# Editing a nanobody against a VOC domain-containing protein

The target is a VOC domain-containing protein from the Terrabacteria group, possibly a single domain of it: MIKGINHIGMAVKSIDETLGLLSGIFGAKEIGRKAFPDIGQTSCLVVIGDSKYELMEPLGSEGIVPKFLAKNGEGFHHISLVSNDLDADCANLESHGVKIIARAGTTAFTHPKTTGGIVYEIEEIKG

The starting binder is a 122-residue nanobody: QVQLVESGGGLVQAGGSLRLSCAASGLTISFYSMGWFRQAPGKEREFVAAISRLGSTNYADSVKGRFTISRDNSKNTQYLQMNSLKPEDTAVYYCAADPWDTHPDMRDADYWGQGTQVTVSS

The predicted pose of the binder on its target:
Amino acid sequence: MIKGINHIGMAVKSIDETLGLLSGIFGAKEIGRKAFPDIGQTSCLVVIGDSKYELMEPLGSEGIVPKFLAKNGEGFHHISLVSNDLDADCANLESHGVKIIARAGTTAFTHPKTTGGIVYEIEEIKG
Amino acid sequence: QVQLVESGGGLVQAGGSLRLSCAASGLTISFYSMGWFRQAPGKEREFVAAISRLGSTNYADSVKGRFTISRDNSKNTQYLQMNSLKPEDTAVYYCAADPWDTHPDMRDADYWGQGTQVTVSS
């Protein structure tokens, strides 16, 4: 079952530049930062009020973030939703014609052509 | 300044109970998975229990049925209720916090407390 929004993913040119802006104007706070070299990005988790955001910057020239930035500039990349049963939720999505384009561990991504032009990340958090 | 401060440790007889607390400051625990680890003398630190942001729990096999992890986001505090304590439970117990939610055993937790001693006498 989908339980709600986990975070909003944003493709940015620089985490530090964007965080500096969001901290200054909205009181955003960094709560974690991690490199993901296998997918070519560094990610920063940021909280504004009661909402969580993932800022994603390129780590090298390969991966989805450089491609997104080249095509669209900076902007919203995906909505992350919480699932308490990833297998069941992915099966339900596929039964409605949604294409799952990546699945690893506790996460899955939908192909935007099958979800109205929007990328959804489905992340399993039991509860 | 993030701080995780454990309390409630001490000396207890086998079969007894203790409740550990971990009070957080500098972070809001509602955005984190929370957990407990322990380290006995001469042993590696081991996972004890974790509770997700949504309340799902995970326990080491050695403590299942005896220990209960809980969280109170309004007090910015998590708890470990330890029942039916055994001498083998003697260790320093550490609070941990992880913003990434990627591992049920919290092996990549970003934040750690200083620890509280639990000693279970026979």

Residues are numbered sequentially along each chain, without an antibody numbering scheme. All structures here are modeled, so every effect on binding is a prediction and not a measurement.

The site is mostly β-strand, with adjoining loops. In the binder's CDR3, W100 lies across target G32, R33, K34, F36, S43 and L45, P99 rests on target I31, and D101 forms a salt bridge with target K52. In CDR2, R53 hydrogen-bonds to target N6 and sits near the like charge of target K52, L54 meets target I125, and S52 and S56 contact target K126. In CDR1, F31 leans on target V47 and D50.

Each round edits the best design so far, called the parent sequence, and is judged against it.

## Round 1: P99->L

By the model's reckoning, the P99->L variant is a weaker binder than the parent sequence. Proline rests against target I31, whereas the leucine variant cannot be placed reliably. Leucine is also hydrophobic, but lacks the ring that restrains the backbone, which may be needed to position neighboring W100. The edit is dropped.

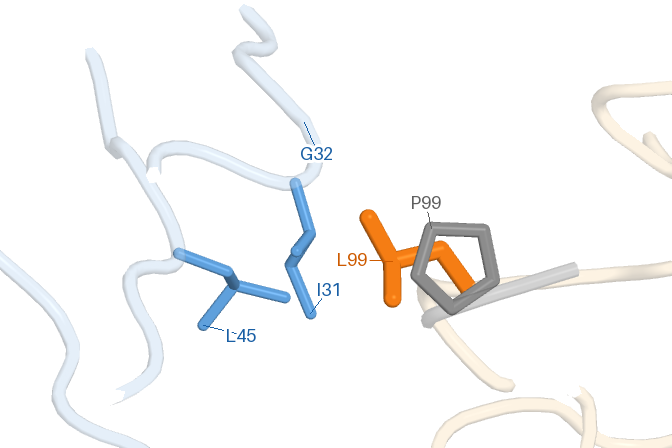
P99->L near target I31, G32 and L45, with the old side chain gray, the new one orange and target residues blue. Throughout, dashed lines are the polar contacts of just the one model drawn; a bond that most other predictions lack is treated as absent in the text.

## Round 2: L54->W and H103->N

Predicted affinity improves with L54->W and H103->N. In CDR2, leucine reaches only target I125, while the broad tryptophan ring also covers target I5 and V82. Position 103 makes no lasting contact either way. Binder F31 and R53 gain backbone-mediated hydrogen bonds to target K52 and N6, respectively, and binder S52 loses its bond to target K126. Fuller hydrophobic coverage is a plausible cause, though the edits are not separated. Both are kept.

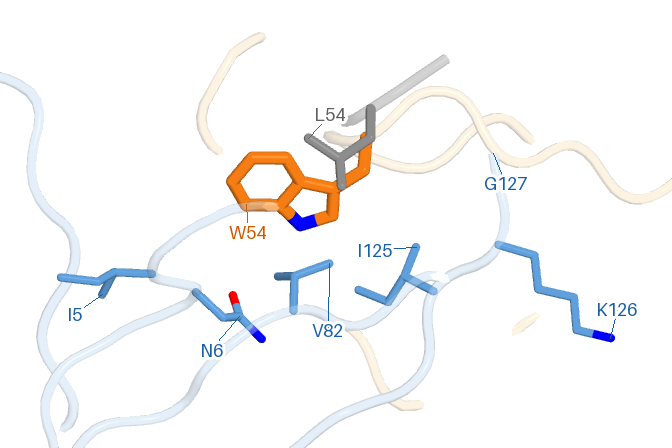
L54->W among target I5, N6, V82 and I125.

## Round 3: T102->S

As for T102->S, the binder is expected to bind better. This CDR3 threonine only grazes target E123, and serine makes no stable contact, so the contacts do not explain the gain. Serine joins the parent sequence.

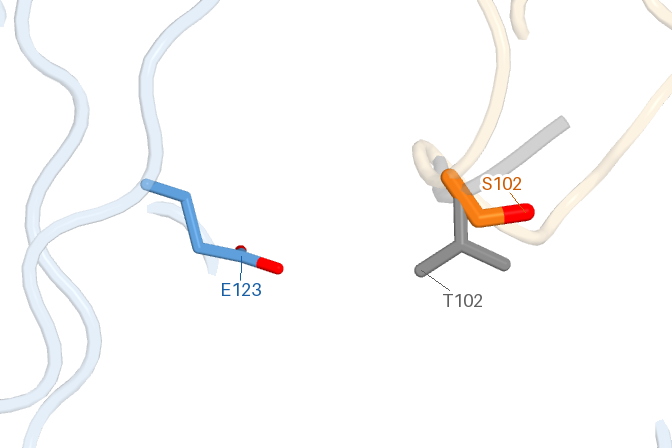
T102->S beside target E123.

## Round 4: D110->Q

The model rates D110->Q a stronger binder than the parent sequence. Aspartate, late in CDR3, has no steady partner, but glutamine hydrogen-bonds to the backbone of target I31. Its extra length and an amide able to donate hydrogen bonds probably make this possible. The edit is carried forward.

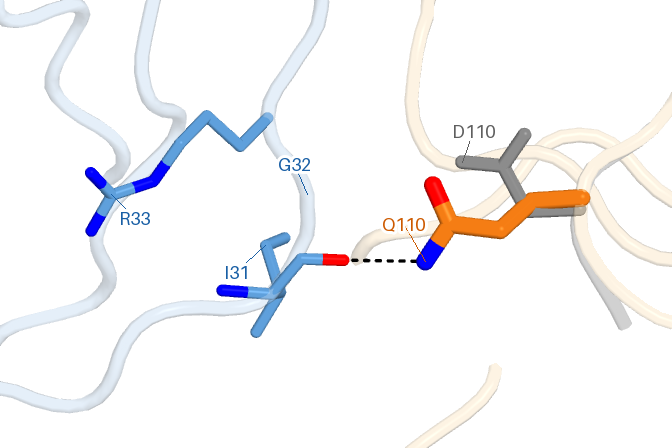
D110->Q near target I31, G32 and R33.

## Round 5: F31->N, A50->T and P99->I

With F31->N, A50->T and P99->I, predicted affinity falls steeply, and no dependable pose emerges. In the parent sequence, F31 lies against target V47 and D50, P99 meets target I31 and L45, and both bond through the backbone to target K52. Binder A50 has no regular contact. Losing the aromatic ring or the proline could each be costly, and the latter would agree with round 1. All three edits are discarded.

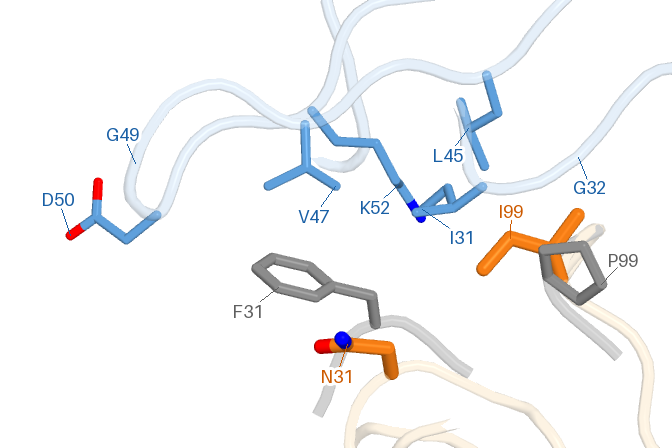
P99->I and F31->N near target I31, L45, V47, D50 and K52.

## Round 6: R53->D

With R53->D, the binder ends up binding worse in the model. Aspartate replaces the like-charge pairing with target K52 by a salt bridge, but gives up arginine's hydrogen bonds to target N6. Binder F31 and P99 also lose their bonds to target K52, and P99 leaves target L45, although binder W54 picks up target K3 and G4. The hydrogen-bond network appears to be worth more than the charge pair, and arginine stays.

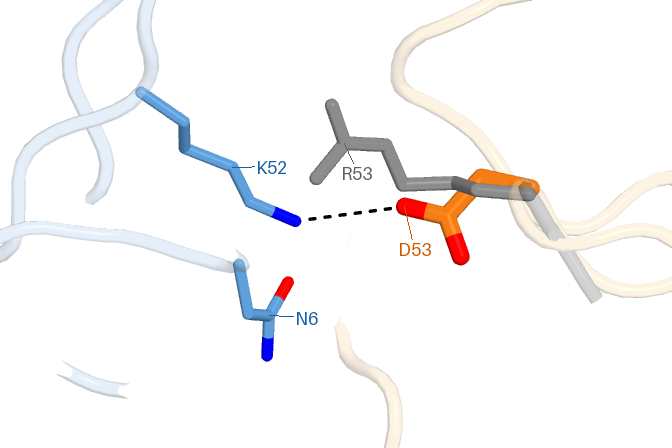
R53->D beside target N6 and K52.

## Round 7: S56->I

By the model's estimate, S56->I makes a weaker binder than the parent sequence. Both side chains sit against target I125 and K126, so the added bulk finds no new partner. Elsewhere, binder W100 gains target G32 while binder Y32 loses target I31. The cause is unclear, though this CDR2 position may prefer a small hydroxyl side chain. Serine is retained.

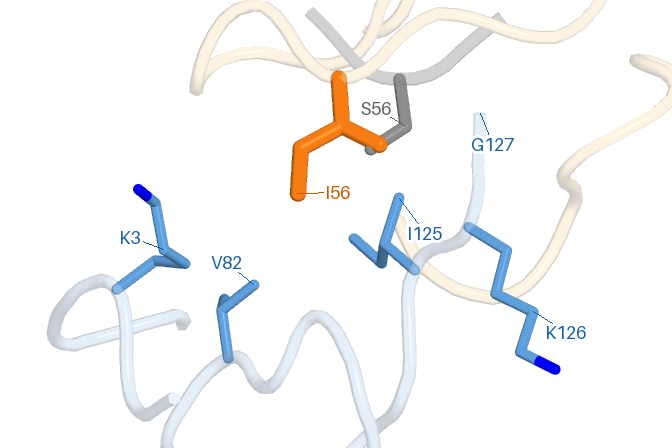
S56->I near target I125, K126 and G127.

## Round 8: D105->S and R107->K

Predicted affinity is essentially unchanged by D105->S and R107->K. Neither CDR3 position holds a contact with the target before or after, which fits the neutral result. The parent sequence stands.

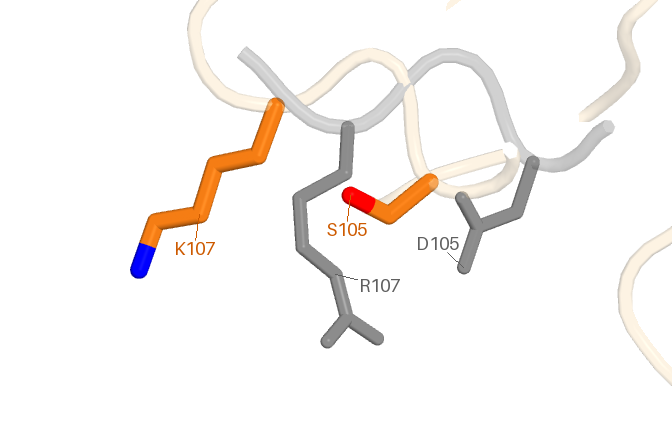
D105->S and R107->K, with no target residue close enough to draw.

## Round 9: S33->T, D101->H and S102->P

As for S33->T, D101->H and S102->P, the modeled binder ends up binding better. Position 33, in CDR1, has no steady contact either way. Histidine merely brushes target K34, giving up aspartate's salt bridge to target K52 and hydrogen bond to target N6. Serine 102, which in this parent sequence bonds to target E123, gives way to a proline that nestles against target N6 and E123.

Binder W100 gains target G32, while binder S56 and P99 lose packing against target I125 and I31, respectively. Proline may stiffen CDR3 in a useful shape, but the credit belongs to the set. All three edits are kept.

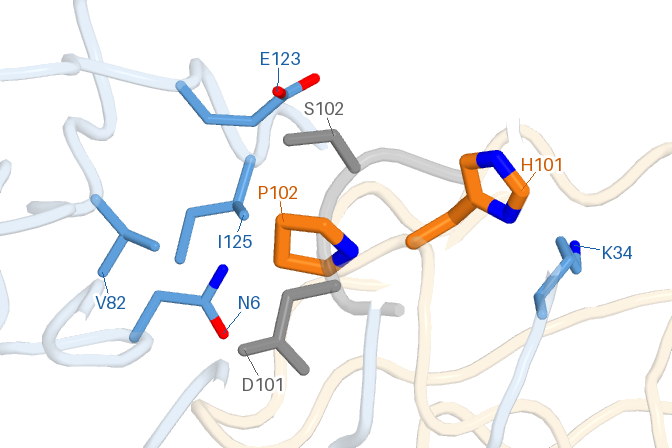
S102->P and D101->H near target N6, K34 and E123, with the old binder laid onto the new pose.

## Round 10: P102->N and P104->Y

The model judges the variant with P102->N and P104->Y weaker than the parent sequence. Asparagine bonds to target E123 and touches target I125, but leaves target N6. Tyrosine lies against target K126, where proline met target I125. Removing two prolines may loosen CDR3 more than the new contacts can repay. Neither edit is adopted.

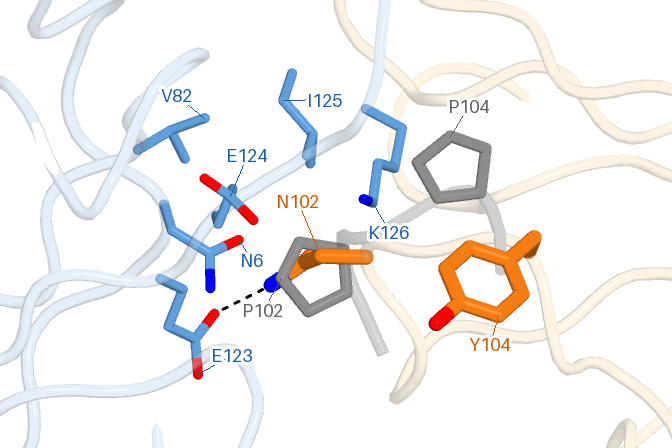
P102->N and P104->Y near target N6, E123, I125 and K126.

## Round 11: W54->F, P102->T and Q110->A

Computed affinity declines sharply with W54->F, P102->T and Q110->A. The smaller phenylalanine keeps target N6 and V82 but loses I125. Threonine leaves target N6 and scarcely reaches E123, and alanine cannot bond to the target I31 backbone. New packing by binder S52 on target I125 and binder P99 on target I31 evidently does not compensate. Any of the losses could contribute, and the set is dropped.

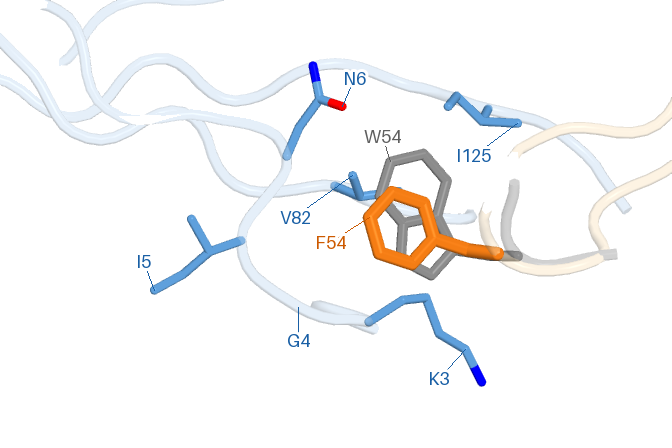
W54->F near target N6, V82 and I125.

## Round 12: W54->V, W100->V and N103->W

With W54->V, W100->V and N103->W, the binder is predicted to bind far worse, and its position on the target becomes uncertain. Valine is probably too small to replace either tryptophan, one covering target V82 and I125 and the other spanning target G32 to F36, S43 and L45. The third edit removes an asparagine that by now bonds to the target E124 backbone. The parent sequence is unchanged.

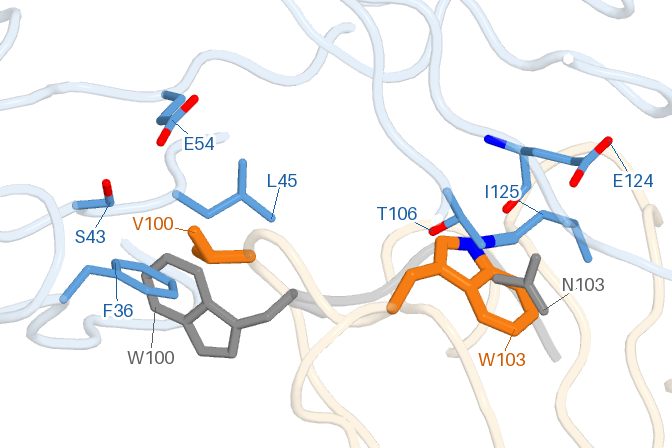
W100->V and N103->W near target F36, S43, L45 and E124.

## Round 13: W54->Q

By the model's reckoning, W54->Q is a much weaker binder than the parent sequence. Tryptophan packs against target N6, V82 and I125, whereas glutamine only skims target I5 and V82. Binder F31 and R53 also lose their backbone-mediated bonds, and binder P102 shifts from target N6 to I125. This single edit suggests that the patch needs a large nonpolar surface, consistent with rounds 2, 11 and 12. Tryptophan stays.

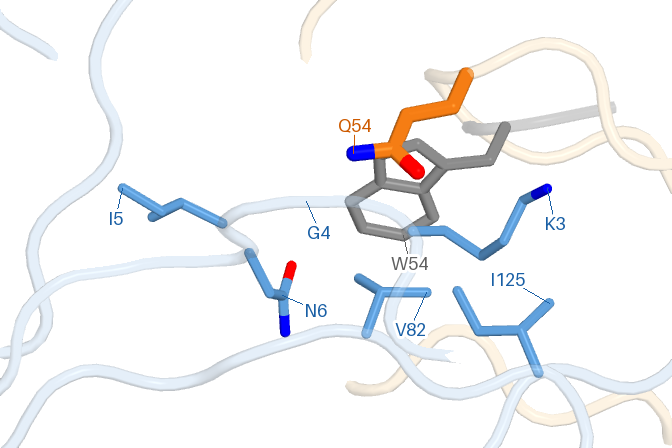
W54->Q near target I5, N6, V82 and I125.

## Round 14: P102->L

Predicted affinity drops heavily with P102->L. Proline sits on target N6 and E123, but leucine lands on target K34 and F36. Binder H101 now meets target I125, and binder F31 loses its bond to target K52. The loop seems to rearrange, perhaps because leucine is bulkier and restrains the backbone less. Proline is retained.

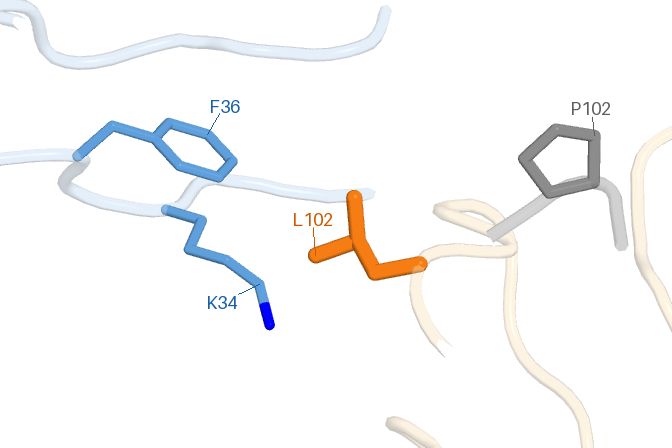
P102->L near target K34 and F36, with the old binder laid onto the new pose.

## Round 15: S52->P

As for S52->P, the binder is expected to bind much worse. Serine has only a glancing contact with target I125, and proline has no steady one. The larger losses lie elsewhere: binder F31 loses its bond to target K52, binder R53 its bond to the target N6 backbone, and binder P102 its packing on target N6. Proline may distort CDR2 just ahead of R53 and W54. The edit is discarded.

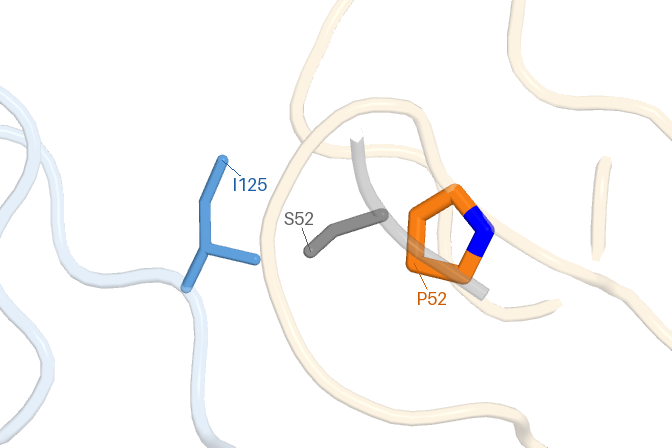
S52->P beside target I125.

## Round 16: Y32->V and W100->M

The model finds the variant with Y32->V and W100->M far weaker than the parent sequence and cannot settle on a pose. In the parent sequence, Y32 of CDR1 rests on target I31, and W100 covers its broad strand patch. Neither valine nor flexible methionine offers a flat ring, a likely problem, though the two effects cannot be separated. Both aromatics stay.

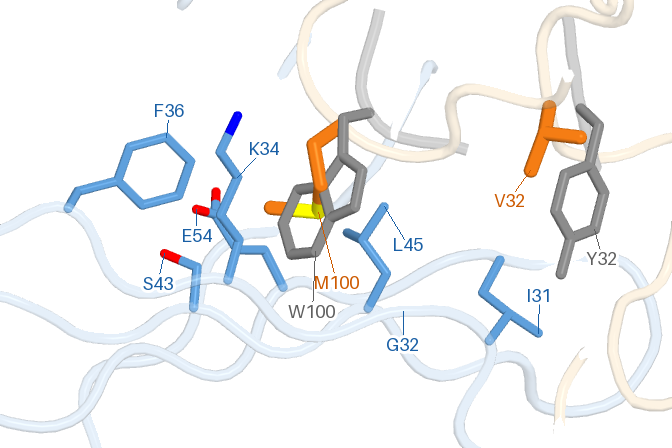
W100->M and Y32->V near target I31, K34, F36 and L45.

## Round 17: T57->I, P104->G and Y111->F

Modeled affinity shows a large decline with T57->I, P104->G and Y111->F. Positions 57 and 111 remain marginal, near target K126 and I31, respectively, while glycine loses proline's packing on target I125. Despite some new packing elsewhere, binder Y32 leaves target I31, and binder F31 and R53 lose their backbone-mediated bonds. A more flexible CDR3 is one possible explanation, as in round 10. None of the edits is kept.

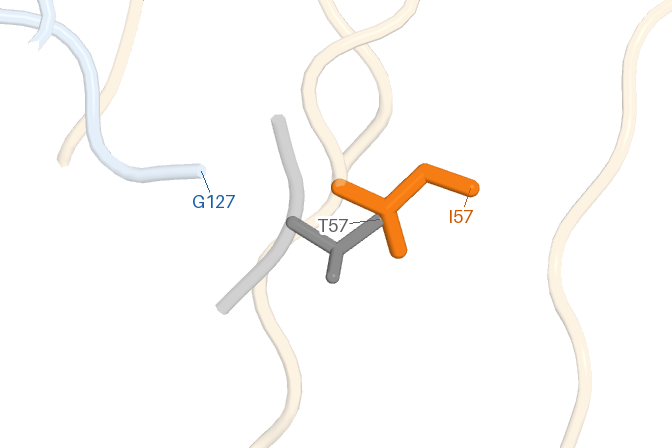
T57->I beside target G127.

## Round 18: S56->T, N103->V and Y111->E

With S56->T, N103->V and Y111->E, the binder is predicted to bind about as well as before. Threonine trades serine's bond to the target I125 backbone for packing on target I125 and K126. Valine gives up the bond to target E124 for light contacts in that region, and glutamate loses tyrosine's faint touch on target I31. Binder F31 and P99 gain target S51 and I31, respectively, so gains and losses may cancel. The parent sequence stands.

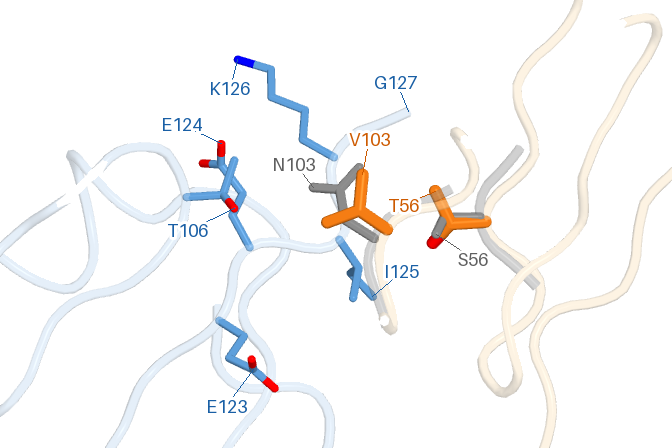
N103->V and S56->T near target T106, E124, I125 and K126.

## The resulting design

The best design is the one from round 9: QVQLVESGGGLVQAGGSLRLSCAASGLTISFYTMGWFRQAPGKEREFVAAISRWGSTNYADSVKGRFTISRDNSKNTQYLQMNSLKPEDTAVYYCAADPWHPNPDMRDAQYWGQGTQVTVSS

It differs from the start by S33->T, L54->W, D101->H, T102->P, H103->N and D110->Q. It is predicted to bind far better than the starting nanobody, and its interface is modeled with confidence.

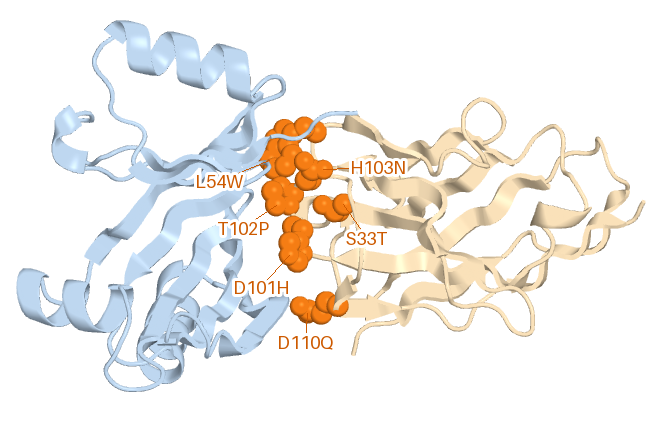
The final complex, with the target pale blue, the binder pale orange and side chains that differ from the start as orange spheres.

## What this target wants from a binder

The predictions favor two large aromatic anchors: binder W54 on target N6, V82 and I125, and binder W100 across the strands bearing target F36 and L45. The evidence is firmer for W54, since W100 is only ever changed alongside other residues. Binder F31 and Y32 add aromatic packing on target V47 and I31, respectively.

The model also prefers prolines at binder positions 99 and 102, and probably 104, where they pack compactly and may hold CDR3 in shape. Among polar residues, it favors binder R53 and Q110, which reach the target backbone at N6 and I31. Salt bridges to target K52 appear dispensable, and binder positions 103, 105, 107 and 111 seem tolerant of the combinations tried.

The changes the predictions disfavor are shrinking the tryptophans, putting leucine at binder position 99 or 102, placing proline at 52 or isoleucine at 56, and reversing the charge of R53 at the expense of its hydrogen bonds.